Mutations in a nanobody directed at a Bacteroidales RNA-binding protein

The target was an RNA-binding protein from Bacteroidales: MDLHIKDRLLIPSIFPERGSFMDYNLKKSIVRKIAISDQDKKEYEIVEKKEEKRIEWNVQKDAETPLAVKFTSEELDYMRKSCEAISEQQMPDELWAVVERIYNEAQN

The starting binder was a nanobody, numbered sequentially along its chain: QVQLQESGGGLVQAGGSLRLSCTTSGFGFLLVAISWFRQAPGEEREFVGRIRWVGGSTRYADSVKGRFTISRDNAKNTFYLQMNSLKTEDTAVYYCAAKLALFEEPYWGQGTQVTVSS

Here is the predicted structure of the unmutated complex.
Amino acid sequence: MDLHIKDRLLIPSIFPERGSFMDYNLKKSIVRKIAISDQDKKEYEIVEKKEEKRIEWNVQKDAETPLAVKFTSEELDYMRKSCEAISEQQMPDELWAVVERIYNEAQN
Amino acid sequence: QVQLQESGGGLVQAGGSLRLSCTTSGFGFLLVAISWFRQAPGEEREFVGRIRWVGGSTRYADSVKGRFTISRDNAKNTFYLQMNSLKTEDTAVYYCAAKLALFEEPYWGQGTQVTVSS
């Protein structure tokens, strides 16, 4: 699964806070694989615009070099179920676009 | 432009109820959670509760659990703190705070005074 900076920022937000011990471990494993590191901040030129409460990054670099992540079938299933659990919420289209992409890729 | 504004504070008798509102705008996709904090005179700011933007799960401080409820308006960017069975020790300035993705510091509102009289 190829993940862009926006995907990596938003995926942790879709996971439930409560679950089984297995759910907790799957969530931790996924988050560790996709977390934005200090090296990522340098490589993608991630900048916090604190007064505007915005994050900007090198869109060209992000488009050309997404994070390639290998998820287990259990991790994919957890992501799919998490997407389904929030499907009735009212949220910005920008968040729904990420949820839709993750959901579609987790079907395999 | 990002905005976070509390309203609904006031004077209420012990045992009474009050509902605070936190109106948000301009946060976009970065909003992770809305929290409520309170600060009594001469004390440090104390966590009251939190609602996650995605999924809507809530968490509360033990001192308010069962008495306070956080909710959001599904059609608006407004969050509520419903305070029931109020006690004089609930007297404080109440703040809402927005946690944003990648930002270490939350964005704070201006605060609203709640005074509970006996």

All structures and changes in binding were computed, not measured.

With Ser57Tyr in CDR2, the binder was predicted to bind about as well as its parent, the starting nanobody. Neither could be placed reliably on the target, so the role of the added aromatic ring was unknown. The mutation was not kept.

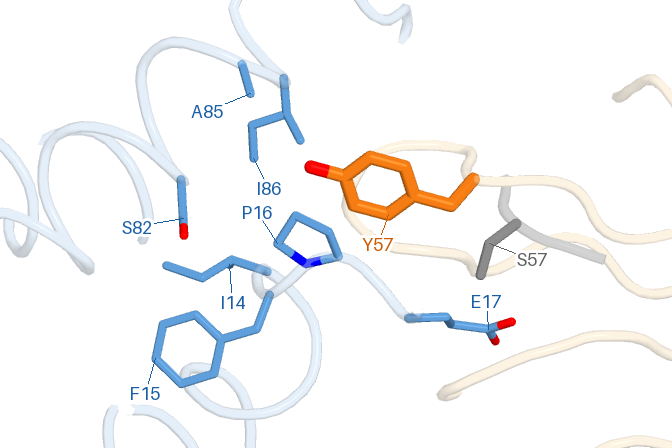
Ser57Tyr is shown with the old side chain in gray, the new one in orange and target residues, including Ile14, Pro16 and Glu17, in blue. The close-ups each come from a single predicted structure, whose polar contacts are dashed; the description keeps to bonds found in a majority of the models.

Arg52Lys+Gly55Asp+Phe103Arg+Tyr107Asn amounted to a predicted downgrade in binding. The design altered two CDR2 positions and replaced two CDR3 aromatics with polar residues, but gave no dependable contacts to explain the loss.

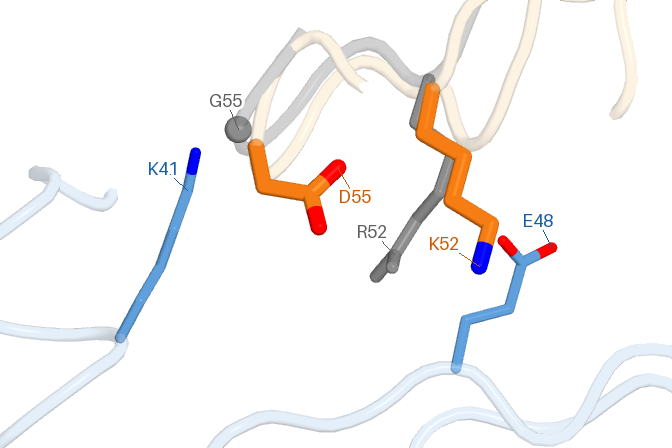
Arg52Lys and Gly55Asp are shown with target Lys41 and Glu48, with the parent overlaid on the new pose.

Computed affinity following Phe29Trp was essentially unchanged. This CDR1 side chain grew larger while staying aromatic, and the binding mode remained uncertain.

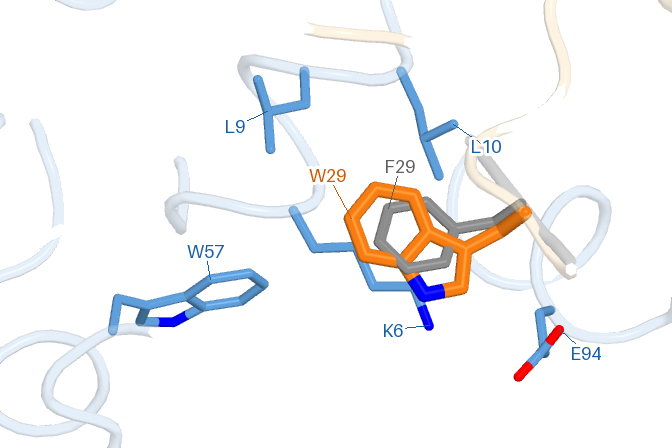
Phe29Trp is shown with target Lys6, Leu9, Leu10, Trp57 and Glu94.

According to the model, Trp53Ser+Gly55Leu+Leu100Gln+Ala101Trp likely diminished binding. The mutations redistributed hydrophobic bulk within CDR2 and CDR3, but without a trustworthy complex none could be singled out.

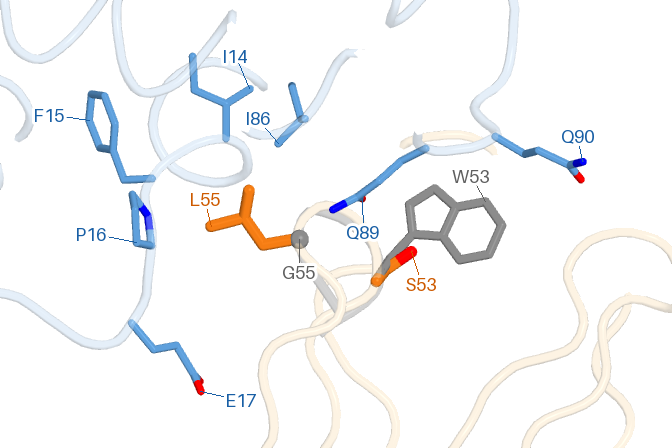
Gly55Leu and Trp53Ser are shown with target Ile14, Pro16, Ile86 and Gln90.

The affinity of the Phe29Arg design was estimated to be lower than the parent's. Its contacts were unresolved, although the tolerance of tryptophan suggested that position 29 suited an aromatic ring better than a flexible, charged chain.

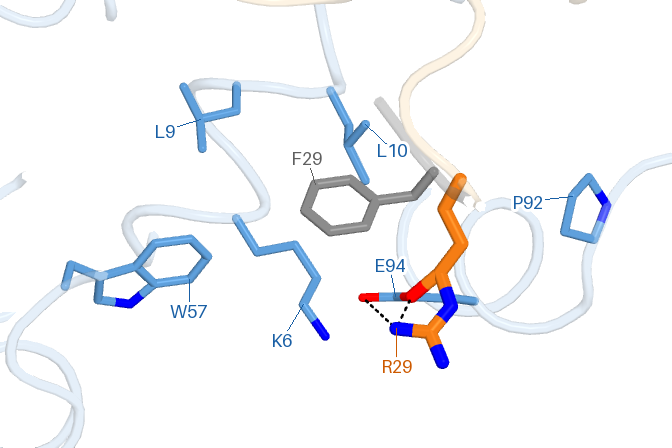
Phe29Arg is shown with target Lys6, Leu9, Leu10 and Trp57.

With Phe103Leu in CDR3, predicted binding stayed about the same. A smaller hydrophobic side chain appeared acceptable here, though the nanobody still had no settled orientation on the target.

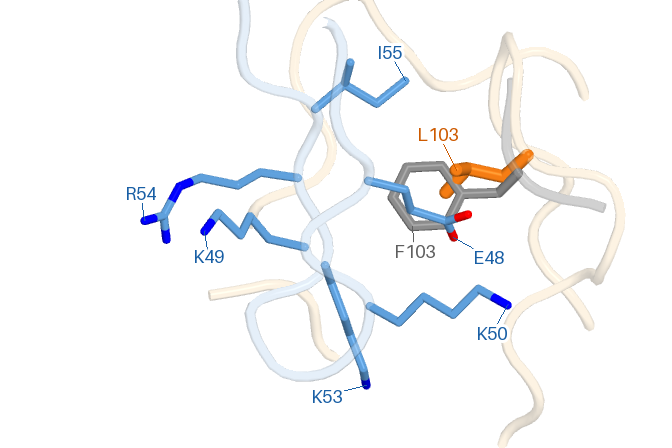
Phe103Leu is shown with target Glu48, Lys50, Lys53 and Ile55.

Phe29Trp+Val32Lys+Gly55Ala+Ser57Asn was roughly neutral for predicted binding. Unlike the parent, however, it yielded interpretable contacts. Binder Trp29 lay against target Lys6, Leu9, Leu10, Trp57 and Glu94, and binder Asn57 hydrogen-bonded to target Glu17. The new Lys32 only grazed target Leu9 and Ser13, as Ala55 did target Ser13, Phe15 and Pro16. The better-defined complex brought no clear gain, and the starting nanobody remained the parent.

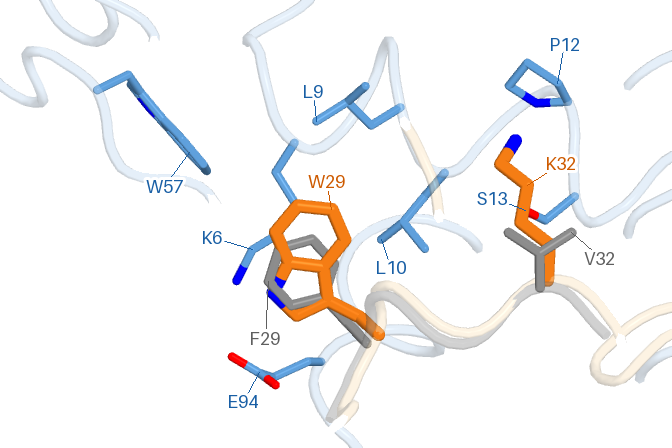
Phe29Trp and Val32Lys are shown with target Leu9, Leu10, Ser13 and Trp57.

Modelled affinity after Trp53Phe turned out much the same. The smaller ring kept this CDR2 position aromatic, but no contacts could be assigned to either residue.

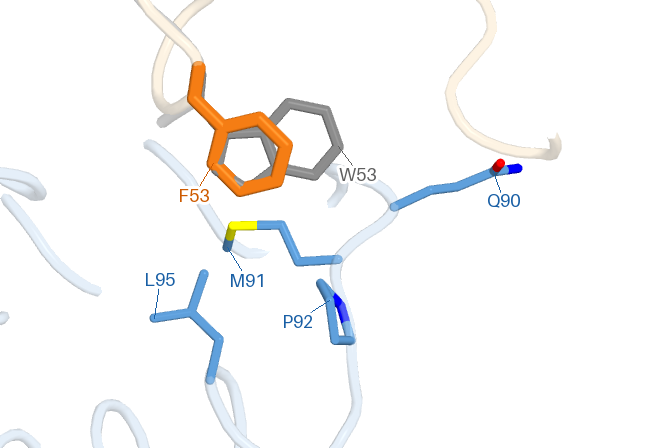
Trp53Phe is shown with target Gln90, Met91, Pro92 and Leu95.

The model indicated that Arg52Val likely weakened binding. No reliable structure showed why, but valine removed a positive charge and several hydrogen-bond donors from CDR2, and either may have mattered.

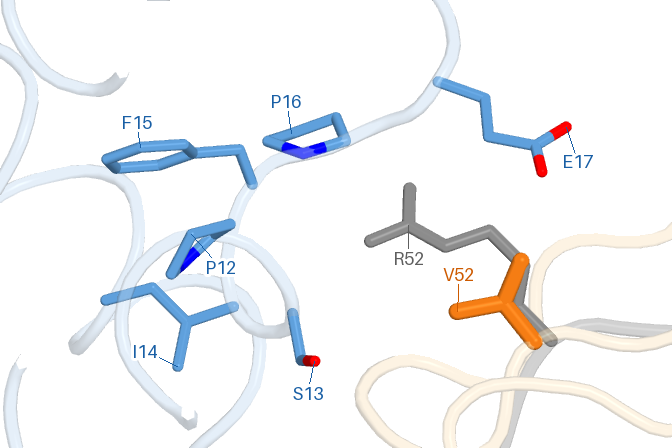
Arg52Val is shown with target Ser13, Phe15 and Glu17.

The Val54Asn design had a lower estimated affinity than the parent. Exchanging a small hydrophobic side chain for an amide may have spoiled nonpolar packing by CDR2, although neither complex was defined well enough to confirm this.

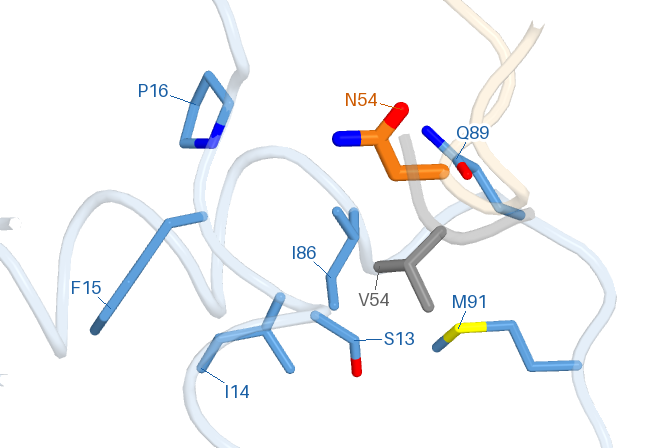
Val54Asn is shown with target Ser13, Ile14, Ile86 and Met91.

With Leu30Trp+Arg52Tyr+Gly55Asp+Phe103Lys in place, the binder was expected to bind less well. The mutations spanned all three loops, and the geometry was again uncertain. As in the earlier replacements of binder Arg52, its removal accompanied a loss, but three other mutations could have contributed.

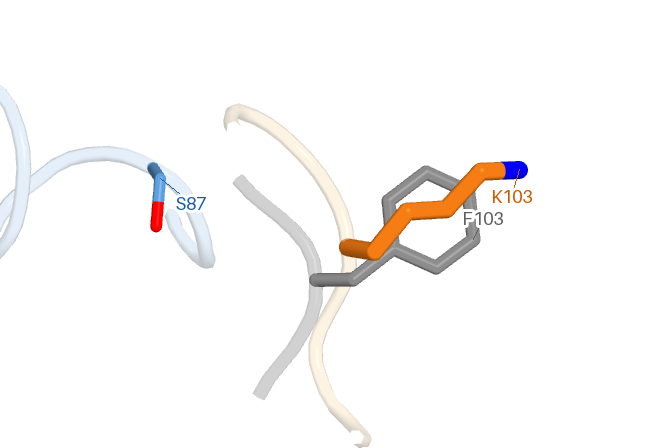
Phe103Lys is shown with target Ser87, with the parent overlaid on the new pose.

Gly55Asn+Ala101Phe+Leu102Val+Tyr107Val registered as a setback for computed binding. It added an amide to CDR2 and reshaped three CDR3 side chains, with no credible contacts to account for the result. The parent was retained.

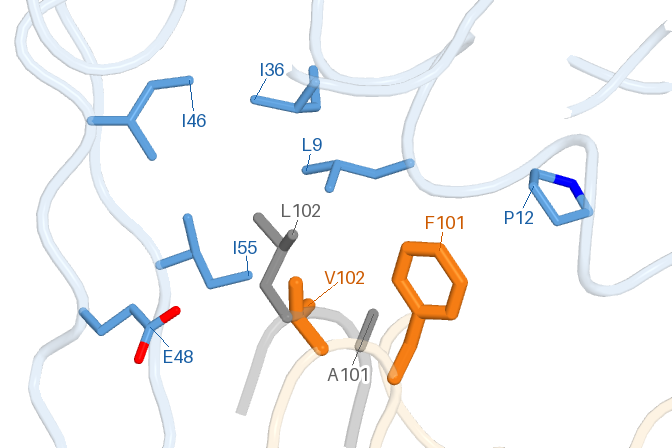
Leu102Val and Ala101Phe are shown with target Leu9, Pro12, Glu48 and Ile55.

Predicted affinity following Gly55Gln was far higher. The parent had lacked a defined placement, whereas Gln55 in CDR2 now rested on target Pro16 within a defined complex. Binder Phe29 met the target helix around Leu9, and CDR3 met the strands bearing target Glu48 and Lys53.

Glutamine may have supplied packing surface while restraining a loop that glycine left flexible, though the Pro16 contact alone hardly explained so large a gain. Aspartate, leucine, alanine and asparagine had appeared at position 55 only alongside other mutations, so their individual effects were unknown. The Gly55Gln design became the parent.

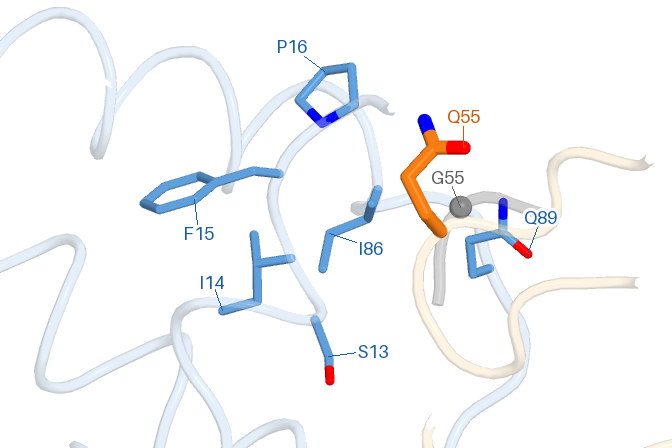
Gly55Gln is shown with target Ser13, Ile14, Phe15 and Pro16.

In the model, Phe29Trp on this parent likely had little effect on binding. Both rings packed against target Lys6, Leu9, Leu10 and Trp57, while binder Trp53 lost its contact with target Leu95. Phenylalanine apparently already covered this largely hydrophobic patch adequately, and the mutation was not carried forward.

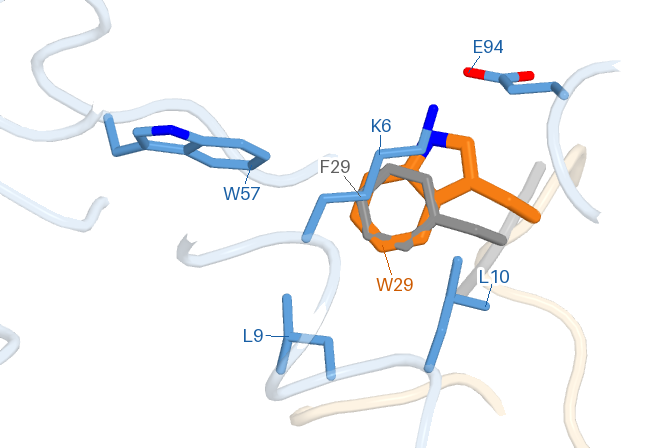
Phe29Trp is shown with target Lys6, Leu9, Leu10, Trp57 and Glu94.

The affinity of Phe29Leu+Leu100Tyr+Phe103Asp+Tyr107Glu was estimated to be far below the parent's, and the binder could no longer be positioned reliably. In the parent, Phe29 had covered the patch around target Leu9, Leu100 and Tyr107 had packed against target Lys53, and Phe103 had lain across target Glu48, Lys50, Lys53, Arg54 and Ile55.

Acidic residues might seem to suit so basic a surface. Lysine and arginine also have long nonpolar stems, however, which rings can cover better than short carboxylates can. Lost packing was therefore a plausible cause, though no single mutation could be blamed.

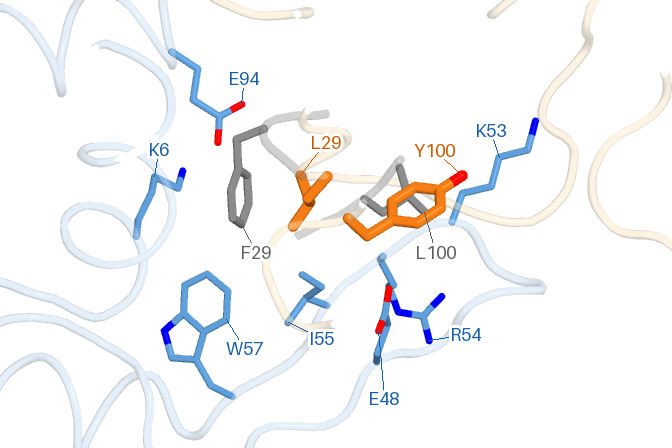
Phe29Leu and Leu100Tyr are shown with target Lys6, Lys53, Ile55 and Trp57.

Phe29Trp+Trp53Arg+Gln55Thr+Ala101Val represented an upgrade in predicted binding. Binder Trp29 kept the contacts of phenylalanine and added target Glu94, and Val101 packed against target Leu9, which alanine had scarcely reached. Binder Arg53 stayed against target Met91 and Pro92 but gave up Leu95. Binder Thr55 exchanged the packing on target Pro16 for glancing contacts with Ser13 through Pro16 and Ile86.

Elsewhere, binder Val54 and Ser57 gained contacts with target Ile86 and Glu17, respectively, and binder Asn74 hydrogen-bonded to target Gln89. Binder Val2 and Leu30 lost contact with target Glu52 and Arg54, and the salt bridge from binder Arg50 to target Glu17 disappeared. Fuller packing around target Leu9 may have outweighed these losses, but the contributions were not separable, and Phe29Trp alone had been neutral. All four mutations passed into the new parent.

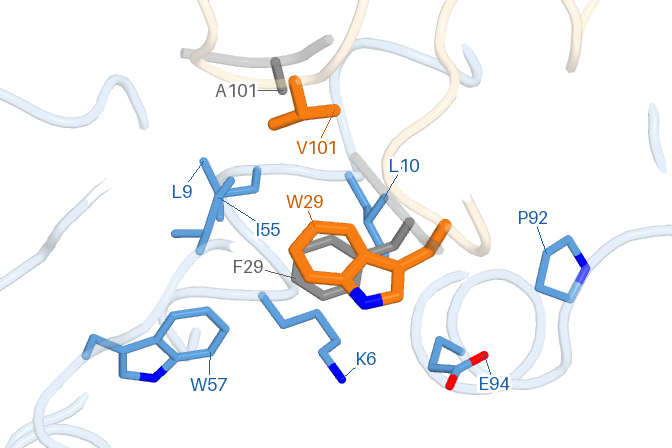
Phe29Trp and Ala101Val are shown with target Leu9, Leu10, Ile55, Trp57 and Glu94.

Computed affinity after Ser57Glu came out higher. Serine had simply packed against target Glu17, whereas glutamate also reached target Pro16 and hydrogen-bonded to the Glu17 backbone. This brought two negative charges close together, but the salt bridge between binder Arg50 and target Glu17 returned. The backbone bond, added packing and nearby positive charge probably offset the repulsion. Tyrosine here had brought no gain in the starting nanobody, which suggested that size alone was insufficient. Ser57Glu was carried forward.

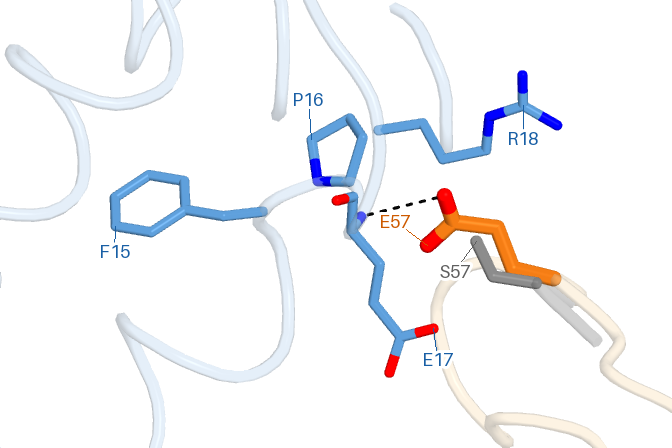
Ser57Glu is shown with target Phe15, Pro16, Glu17 and Arg18.

By the model's account, Gly28Ala+Trp29Tyr+Arg50Lys+Val101Tyr likely reduced binding sharply, leaving no dependable complex. In the parent, Gly28 had brushed target Pro92, Trp29 had covered the patch around target Leu9, Arg50 had paired with target Glu17, and Val101 had packed against target Leu9 and Ile55. Tyrosine may have been too bulky at position 101, and lysine may not have reproduced the pairing geometry of arginine, but neither effect was isolated. The parent was retained.

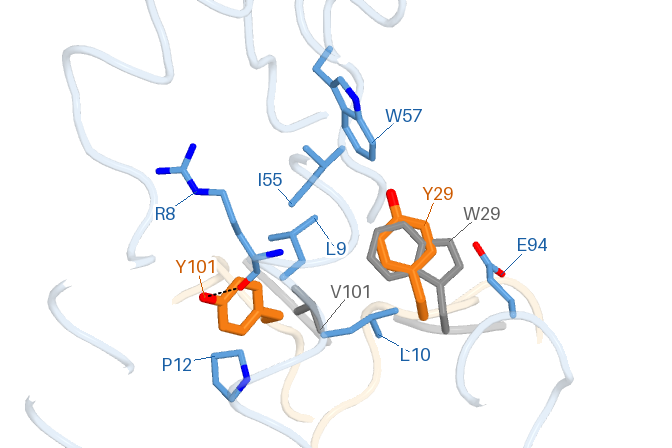
Trp29Tyr and Val101Tyr are shown with target Leu9, Leu10, Ile55 and Trp57.

The best design overall carried Phe29Trp+Trp53Arg+Gly55Thr+Ser57Glu+Ala101Val. It was predicted to bind far better than the starting nanobody, and its interface was modelled with moderate confidence.

Its sequence was: QVQLQESGGGLVQAGGSLRLSCTTSGFGWLLVAISWFRQAPGEEREFVGRIRRVTGETRYADSVKGRFTISRDNAKNTFYLQMNSLKTEDTAVYYCAAKLVLFEEPYWGQGTQVTVSS

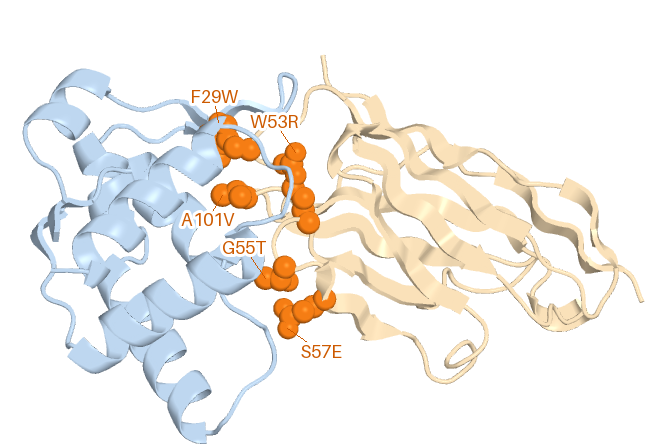
The whole complex is shown with the target in pale blue, the binder in pale orange and the side chains that differ from the start as orange spheres.

Taken together, the predictions favored hydrophobic packing on three parts of the target and a polar network on one of its loops. The patch formed by target Leu9, Leu10 and Trp57 suited phenylalanine or tryptophan at binder position 29, with the aliphatic Val101 and Leu102 spanning target Leu9 and Ile55. Binder Val54 supplied a small nonpolar side chain against target Ile14, Ile86, Met91 and Leu95. Binder Leu100, Phe103 and Tyr107 covered the strands around target Lys53, and leucine had been tolerated at 103 in the starting nanobody.

At the target loop, the predictions favored arginines at binder positions 50 and 52. Both formed salt bridges with target Glu17, and Arg52 also hydrogen-bonded to the backbone of target Ser13 and Phe15. Glutamate was favored at binder position 57 and glutamine over glycine at 55, with threonine accepted there in combination. They disfavored arginine at 29, valine at 52 and asparagine at 54, as well as combinations that placed a charge at 103 or a large aromatic ring at 101.